# Designing a nanobody against a DUF4124 domain-containing protein

The target was a DUF4124 domain-containing protein from Xanthomonadales.

Target sequence: MQTLFAIALALNVSLPGATYKCRDAQGNWTAQACISAAPLPESDYIRQQRLRQAVYKQRRDVRDRLSMYCFRQDTRGSLYDCVDQQMLAYDIINQLAKQLGPISPNSAKLAGCMAENLDARSQATDYRRTMECYFLR

Starting nanobody: QVQLVESGGGLVQAGGSLRLSCAASGILVSAATMAWYRQDPGKQRALVARILLNGSTIYDDSVKGRFTISRDNAKNTVHLQMNSLKPEDTAVYYCNAKWLFEVEGYWGQGTQVTVSS

The two are predicted to dock like this:
Amino acid sequence: MQTLFAIALALNVSLPGATYKCRDAQGNWTAQACISAAPLPESDYIRQQRLRQAVYKQRRDVRDRLSMYCFRQDTRGSLYDCVDQQMLAYDIINQLAKQLGPISPNSAKLAGCMAENLDARSQATDYRRTMECYFLR
Amino acid sequence: QVQLVESGGGLVQAGGSLRLSCAASGILVSAATMAWYRQDPGKQRALVARILLNGSTIYDDSVKGRFTISRDNAKNTVHLQMNSLKPEDTAVYYCNAKWLFEVEGYWGQGTQVTVSS
């Protein structure tokens, strides 16, 4: 009896009547947790840090595309004003999107306005024109 | 409450075709960037195809000319037409949706595609 249990544990084989169990991520005792090939859930702190870094990176990527877009607008001495105005509009549209949510009919309107104002060359969205499209039409 | 449900996977002979479907609820596909990813055992998910809000498409080089991503806003679905399938296309395929500016997307459960020689 003990020899078979020792062999089963060494081979990671579950035998009938075995009582060997481990704690899972929810704190429950299961035999499945002893095999524990599944990764543990990311802590809320680490997940929130990763999300903040991803938001920062997304905003930088948006600014980089808008810099190329604004440069091509042939606005002499106004490149930074163009980018800053677009980034303000981006921040406003971002907050609007959060308030609308993913199923709102106005979400489809906002997405349509963004699609109409996507510059294919820079891959930048013109967020000022997006605001005009959404709020004035 | 966003749910993505993939279908259309299965076993197919090399050179054959499959059409994957992703039915979305709780999110408008017209307001999201939609994508298909694949996952091989022990690897991270890799982009296969993406369709942007304006309808522009992006493909992994290995599938260009063979796969087509499309969107049906009326049915709130996204499709991946997979033609000229090869054994190396064998993987679990996942639908992904990113609504506007969200940095985390939503994932379906995946559908197995197996291409035999």

All structures and outcomes here were computed by comparing predicted complexes, and none was measured.

Variant 1. The starting nanobody, the initial reference, received tyrosine in place of Leu53 in CDR2 and alanine in place of Trp99 in CDR3. Leu53 had rested on target Met114, and Trp99 on target Ala97, Gly101 and Pro102. Predicted binding rose sharply, and this variant became the reference. Tyr53 spread across target Ala111, Met114 and Ala115, while Ala99 only grazed Pro102 and binder Asn54 lost target Leu118. Wider coverage of that nonpolar helix may have helped, as may the removal of an awkward tryptophan.

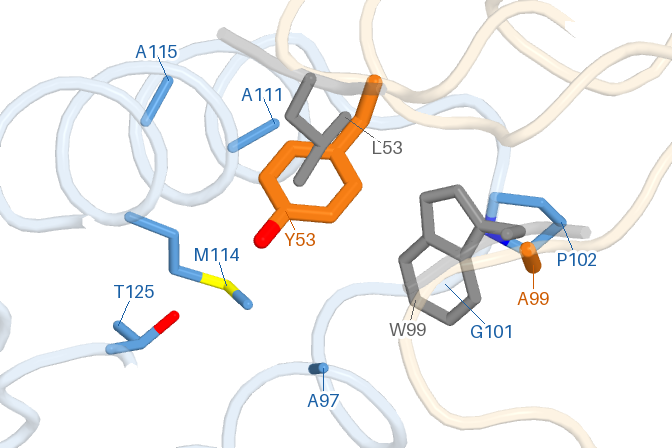
Tyrosine in place of Leu53 and alanine in place of Trp99, with old side chains gray, new ones orange, and target residues, including Pro102 and Met114, blue. The close-ups each come from a single predicted structure, whose polar contacts are dashed; the description keeps to bonds found in a majority of the models.

Variant 2. The mutations were histidine in place of Asn54, which lay against target Ala115, and isoleucine in place of Ala99, which grazed target Pro102. Relative to the reference, this variant was predicted to bind far worse and was set aside. His54 reached target Leu118 as well as Ala115, and Ile99 settled on Pro102. However, binder Ile27 lost Pro102 and binder Leu100 lost target Leu110, suggesting that the new contacts came at the expense of existing ones.

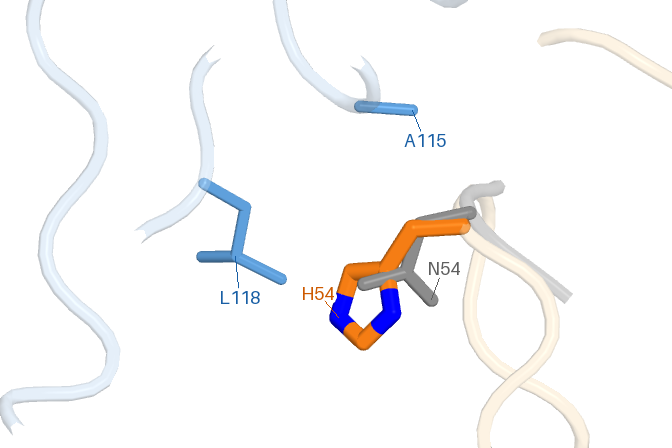
Histidine in place of Asn54, beside target Ala115 and Leu118.

Variant 3. CDR1 took valine in place of Ile27 and aspartate in place of Ala31, whose target partners had been Pro102 and Ser107, respectively. The computed comparison came out far worse, and the reference stood. No reliable binding pose emerged, so there were no new contacts to read. A carboxylate may have been costly to bury near Ser107, or the shorter valine may have covered the proline poorly.

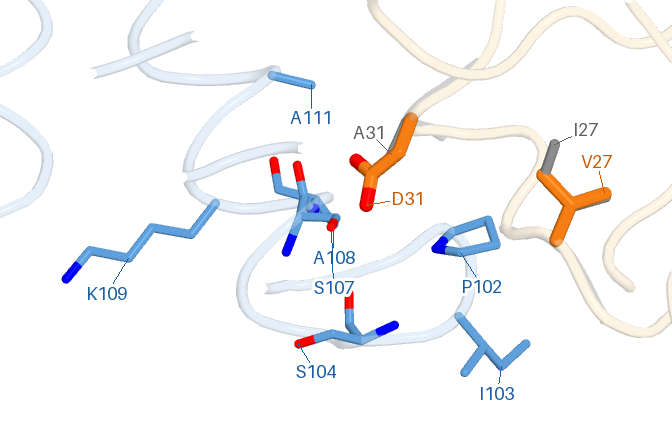
Aspartate in place of Ala31 and valine in place of Ile27, overlaid on the reference pose near target Pro102 and Ser107.

Variant 4. This carried arginine in place of Ser30, which brushed target Ala108 and Ala111, and proline in place of Val103, which sat against target Ala54 and Val55. As far as predicted binding went, the pair was strongly detrimental and was dropped. Arg30 leaned on Ala108, while Pro103 kept Val55 and exchanged Ala54 for target Leu51. Proline restricts the backbone and might have distorted CDR3, although the arginine could also have been responsible.

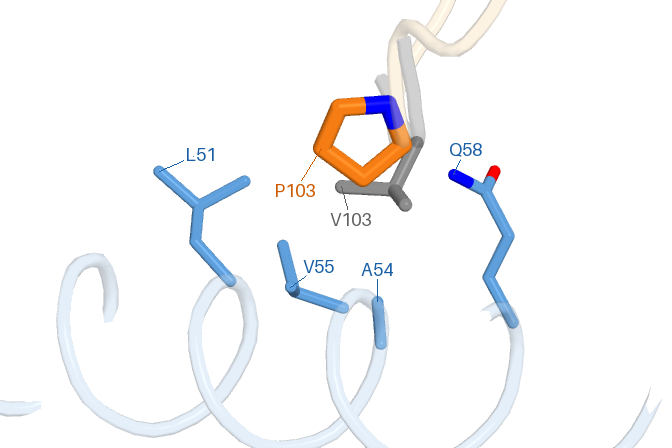
Proline in place of Val103, with target Leu51, Ala54, Val55 and Gln58.

Variant 5. Aspartate went in place of Gly26 and lysine in place of Glu102. Both old residues had made only glancing contact, Gly26 with target Pro102 and Ile103, and Glu102 with target Gln58 and Lys98. In brief, the prediction was much worse, and neither mutation was kept. Asp26 skimmed the same residues as before, and Lys102 only Gln58. These small differences did not explain the loss; reduced backbone freedom or the charge reversal might have mattered.

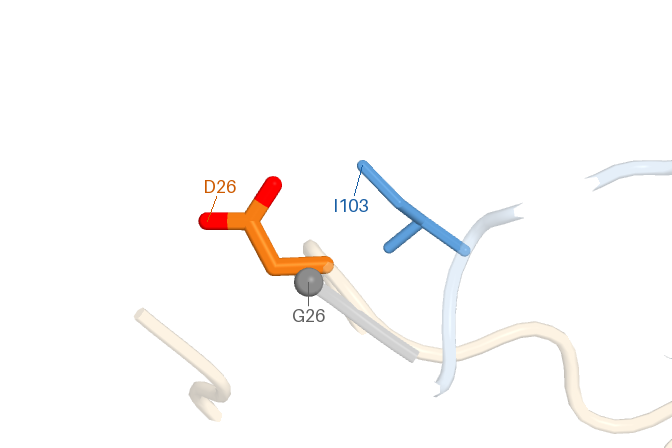
Aspartate in place of Gly26, near target Ile103.

Variant 6. This combined methionine in place of Leu28, asparagine in place of Tyr53 and aspartate in place of Glu104. Leu28 had touched target Ile103 and hydrogen-bonded, backbone to backbone, with target Pro102. Tyr53 had covered target Ala111, Met114 and Ala115, and Glu104 had contacted target Leu51 and formed a salt bridge with target Arg47. Modelled binding dropped steeply, leaving the reference unchanged. Met28 kept the old contacts and added target Ser104, but Asn53 retained only Ala111 and the shorter Asp104 lost the salt bridge. Those losses plausibly outweighed the packing gained elsewhere.

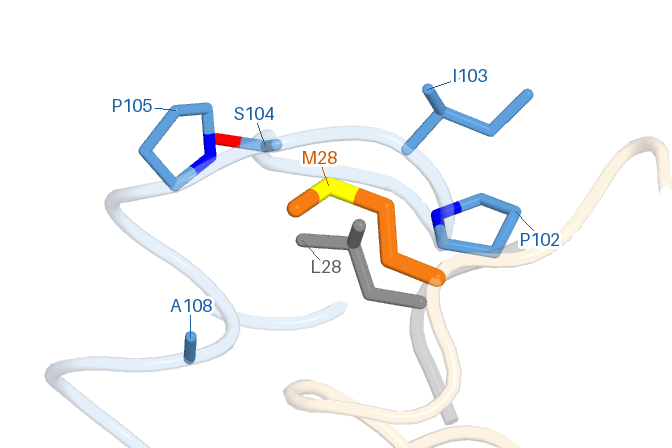
Methionine in place of Leu28, with target Pro102, Ile103 and Ser104.

Variant 7. Glycine went in place of both Ala99, which grazed target Pro102, and Glu104, which engaged target Arg47 and Leu51. Against the reference, the variant was expected to bind far more weakly, and it was discarded. Neither glycine held a stable contact. Losing the glutamate's interactions probably hurt, and a more flexible CDR3 may have been harder to hold in its binding shape.

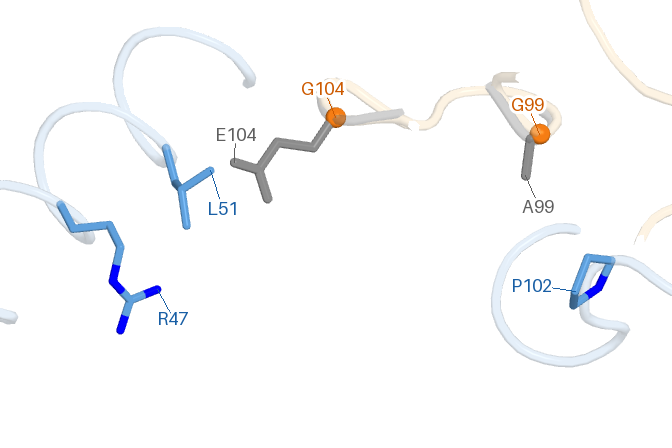
Glycine in place of Glu104 and Ala99, with target Arg47, Leu51 and Pro102.

Variant 8. The binder received phenylalanine in place of Gly26, valine in place of Leu28 and isoleucine in place of Leu100. Gly26 and Leu28 had lain beside target Pro102 and Ile103, and Leu100 against target Leu110, Ala111 and Met114. The prediction placed this variant far below the reference, which stayed. Its position on the target was too uncertain to interpret. Crowding around the backbone hydrogen bond at binder position 28 was one possibility, but no mutation could be singled out.

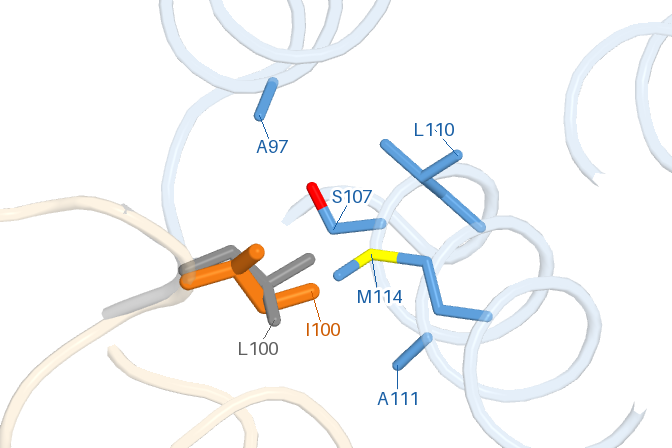
Isoleucine in place of binder Leu100, overlaid on the reference pose near target Leu110, Ala111 and Met114.

Variant 9. Here valine stood in place of both Ile27 and Leu28, which had gripped target Pro102 and Ile103, and phenylalanine in place of binder Leu100, which had met target Leu110, Ala111 and Met114. For computed binding, the set was highly detrimental and was not retained. Again no dependable pose was found. All these side chains remained hydrophobic, which suggested that shape mattered as well as nonpolar character.

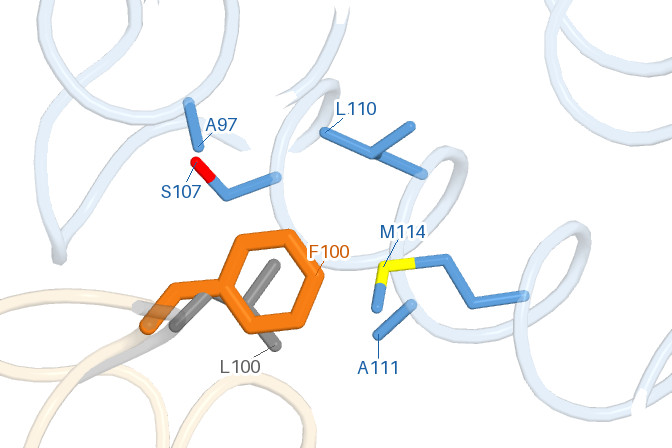
Phenylalanine in place of binder Leu100, superimposed on the reference pose near target Ala97, Leu110 and Met114.

Variant 10. The mutations were valine in place of Ser30, lightly touching target Ala108 and Ala111, and leucine in place of Ala31, against target Ser107. Put simply, predicted binding was much worse, and the reference held. The nanobody could not be placed with confidence. Together with variant 3, this hinted at little room around binder position 31, though that position was never mutated alone.

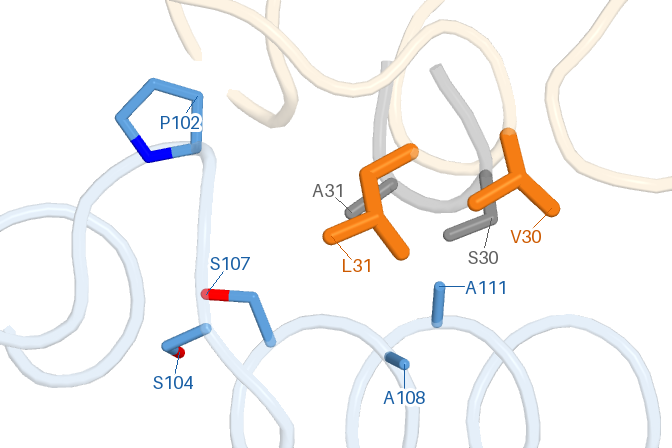
Leucine in place of Ala31 and valine in place of Ser30, with target Ser107, Ala108 and Ala111.

Variant 11. CDR3 took tyrosine in place of Ala99, which grazed target Pro102, and aspartate in place of Glu102, which brushed target Gln58 and Lys98. Predicted binding rose, making this the new reference. Tyr99 lay against target Ala97, Gly101, Pro102 and Ser107, and hydrogen-bonded to Ser107 and the backbones of Ala97 and Gly101. Asp102 had no lasting contact, and binder Leu100 gained Ala97 while losing target Leu110 and Met114. Tyrosine was the likelier contributor, because it offered a ring for packing tipped by a hydroxyl for hydrogen bonding.

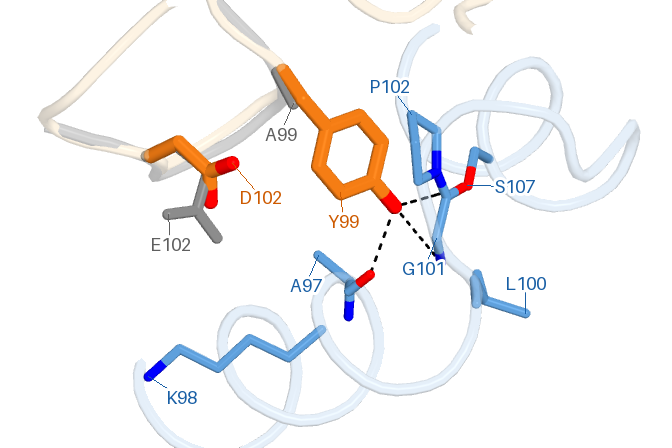
Tyrosine in place of Ala99 and aspartate in place of Glu102, with target Ala97, Gly101, Pro102 and Ser107.

Variant 12. The binder had leucine in place of Tyr53, isoleucine in place of Leu100 and serine in place of Gly105. Tyr53 had touched target Ala111 and Met114, Leu100 had touched target Ala97 and Ala111, and Gly105 had no regular partner. Relative to the reference, this variant was predicted to bind better, and it took over. Leu53 kept only Ala111 and Ser105 made no stable contact, but Ile100 met target Ala97, Leu110 and Met114. Isoleucine may have suited this hydrophobic patch once Tyr99 was beside it; in variant 8 it had come with Ala99 and a mutated CDR1.

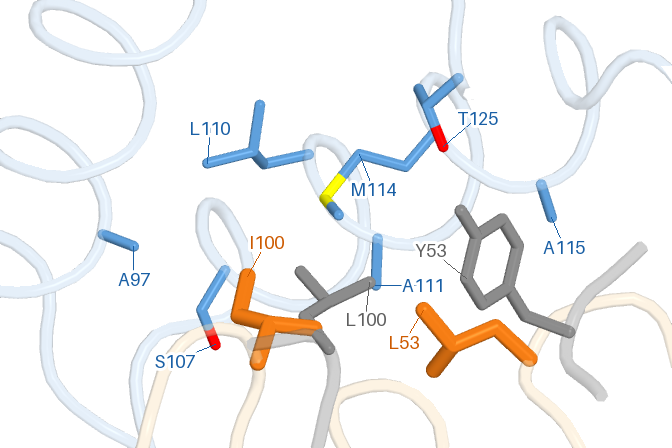
Isoleucine in place of binder Leu100 and leucine in place of Tyr53, with target Ala97, Leu110, Ala111 and Met114.

Variant 13. This carried histidine in place of Ala32, glutamate in place of Asp102 and glycine in place of Ser105. Of the old residues only Asp102 had a steady partner, now forming a salt bridge with target Arg23. The computed result was worse than the reference, which remained. His32 reached target Pro102, while Glu102 lost the salt bridge and merely brushed target Gln58. Since the charge was unchanged, side-chain length may have mattered, although the other mutations could have shifted the loop.

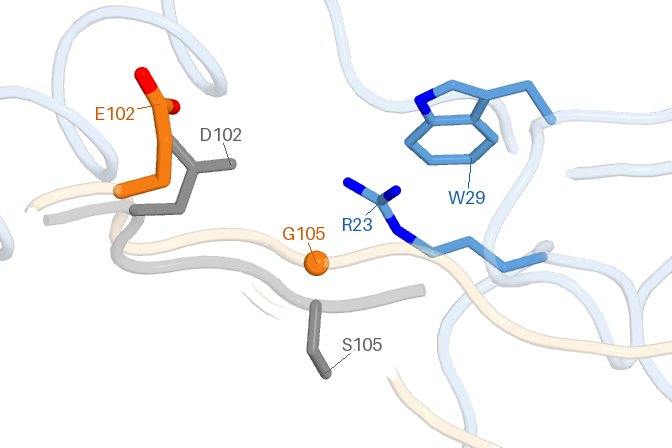
Glutamate in place of Asp102 and glycine in place of Ser105, with target Arg23 and Trp29.

Variant 14. Leucine went in place of Tyr99 and aspartate in place of Ser105. Tyr99 had retained its packing and its hydrogen bonds to the backbones of target Ala97 and Gly101, whereas Ser105 had no stable partner. For binding the target, the pair was predicted to be very detrimental and was dropped. No trustworthy pose resulted. Leucine's side chain cannot hydrogen-bond, a plausible cause, though the added charge could have contributed.

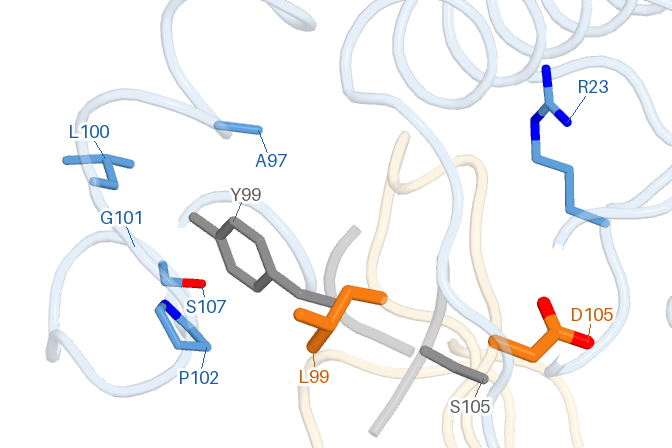
Leucine in place of Tyr99 and aspartate in place of Ser105, with target Arg23, Ala97 and Gly101.

Variant 15. This combined tryptophan in place of Ser30, leucine in place of Phe101 and glutamate in place of Ser105. Ser30 had skimmed target Ala108 and Ala111, Ser105 had been unengaged, and Phe101 had nestled among target Tyr90, Ile93, Asn94, Ala97, Met114 and Tyr127. In a word, the prediction was worse, so the reference stayed. Leu101 preserved a backbone hydrogen bond to target Gln58 but lost Ala97. Trp30 rested on Ala108, binder Ala31 lost target Ser107, and Glu105 found no partner. Leucine may have underfilled the pocket, or tryptophan may have displaced CDR1.

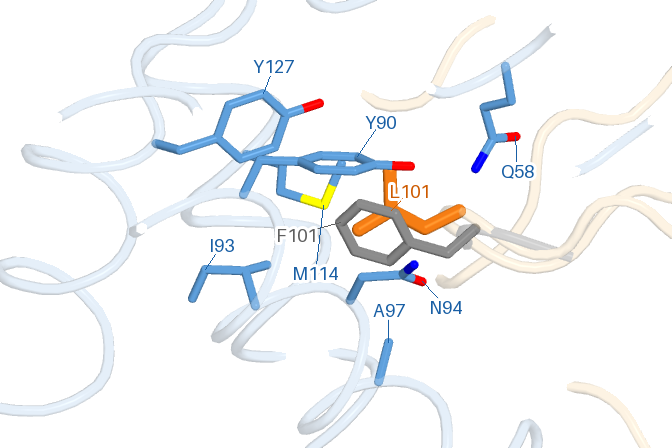
Leucine in place of Phe101, with target Tyr90, Ile93, Ala97, Met114 and Tyr127.

Variant 16. The mutations were threonine in place of Tyr99, which bonded to target Ala97 and Gly101, and leucine in place of Phe101, which occupied the pocket beside target Tyr90. Expected binding fell sharply, and neither was kept. The modelled arrangement was unreliable. Leu101 had been compatible with a defined pose in variant 15, so suspicion fell mainly on threonine, which has a hydroxyl but lacks tyrosine's reach and ring.

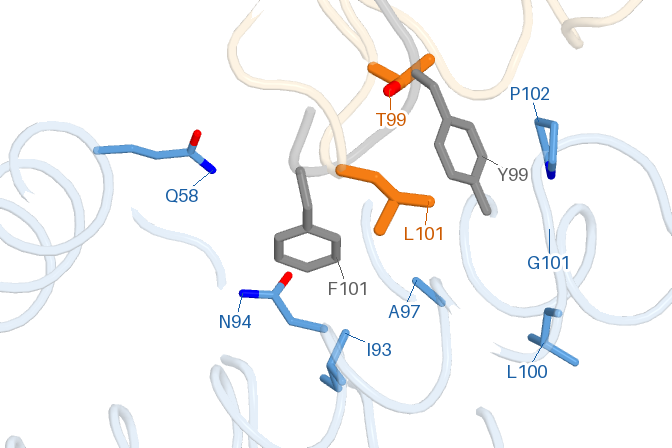
Leucine in place of Phe101 and threonine in place of Tyr99, with target Ile93, Ala97 and Gly101.

Variant 17. This had leucine in place of Phe101, alanine in place of Glu104 and lysine in place of Ser105. Phe101 had filled its pocket, Glu104 had lain on target Leu51, and Ser105 had no consistent contact. Compared with the reference, the variant was predicted to bind worse and was set aside. Leu101 missed target Ala97 and Tyr127, and neither Ala104 nor Lys105 engaged the target steadily. Reduced packing was the likely explanation.

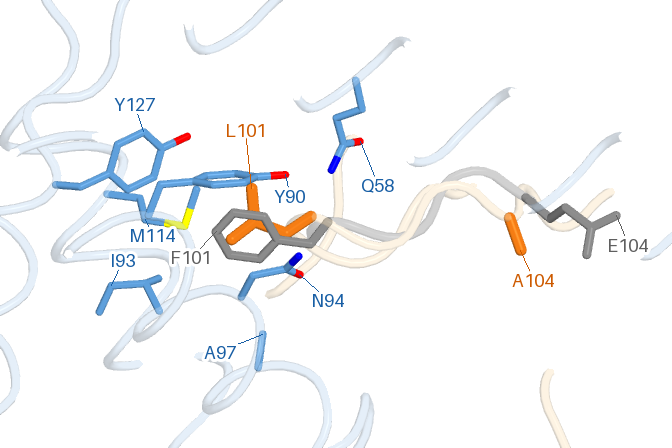
Leucine in place of Phe101 and alanine in place of Glu104, with target Tyr90, Ala97 and Tyr127.

The best design overall was variant 12, which had a confidently modelled interface and was predicted to bind far better than the start. It carried tyrosine in place of Trp99, isoleucine in place of Leu100, aspartate in place of Glu102 and serine in place of Gly105, with position 53 back at leucine.

Final nanobody: QVQLVESGGGLVQAGGSLRLSCAASGILVSAATMAWYRQDPGKQRALVARILLNGSTIYDDSVKGRFTISRDNAKNTVHLQMNSLKPEDTAVYYCNAKYIFDVESYWGQGTQVTVSS

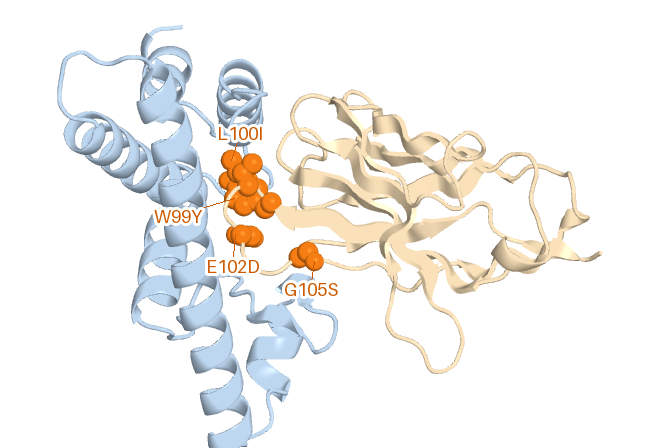
The final complex, with the target pale blue, the binder pale orange and side chains that differ from the start as orange spheres.

The predictions favored an interface centered on CDR3, although mutations always came in groups, so each preference remains an inference. At its core were tyrosine at binder position 99, reaching the backbone of target Ala97 and Gly101; isoleucine at 100, against target Leu110 and Met114; and phenylalanine at 101, filling the pocket lined by target Tyr90, Ile93 and Tyr127. Around them, binder Asp102 paired with target Arg23, binder Val103 and Glu104 lay along the target helix from Leu51 to Gln58, and binder Tyr106 hydrogen-bonded to target Trp29.

Elsewhere, the predictions favored keeping binder Ile27 and Leu28 on the target's Pro102 and Ile103 loop, a small residue at 31, and leucine or tyrosine at 53. They disfavored combinations that shortened Ile27 or Leu28, enlarged Ala31, removed the ring of Tyr99 or Phe101, or put proline at binder position 103 or glycine at 104.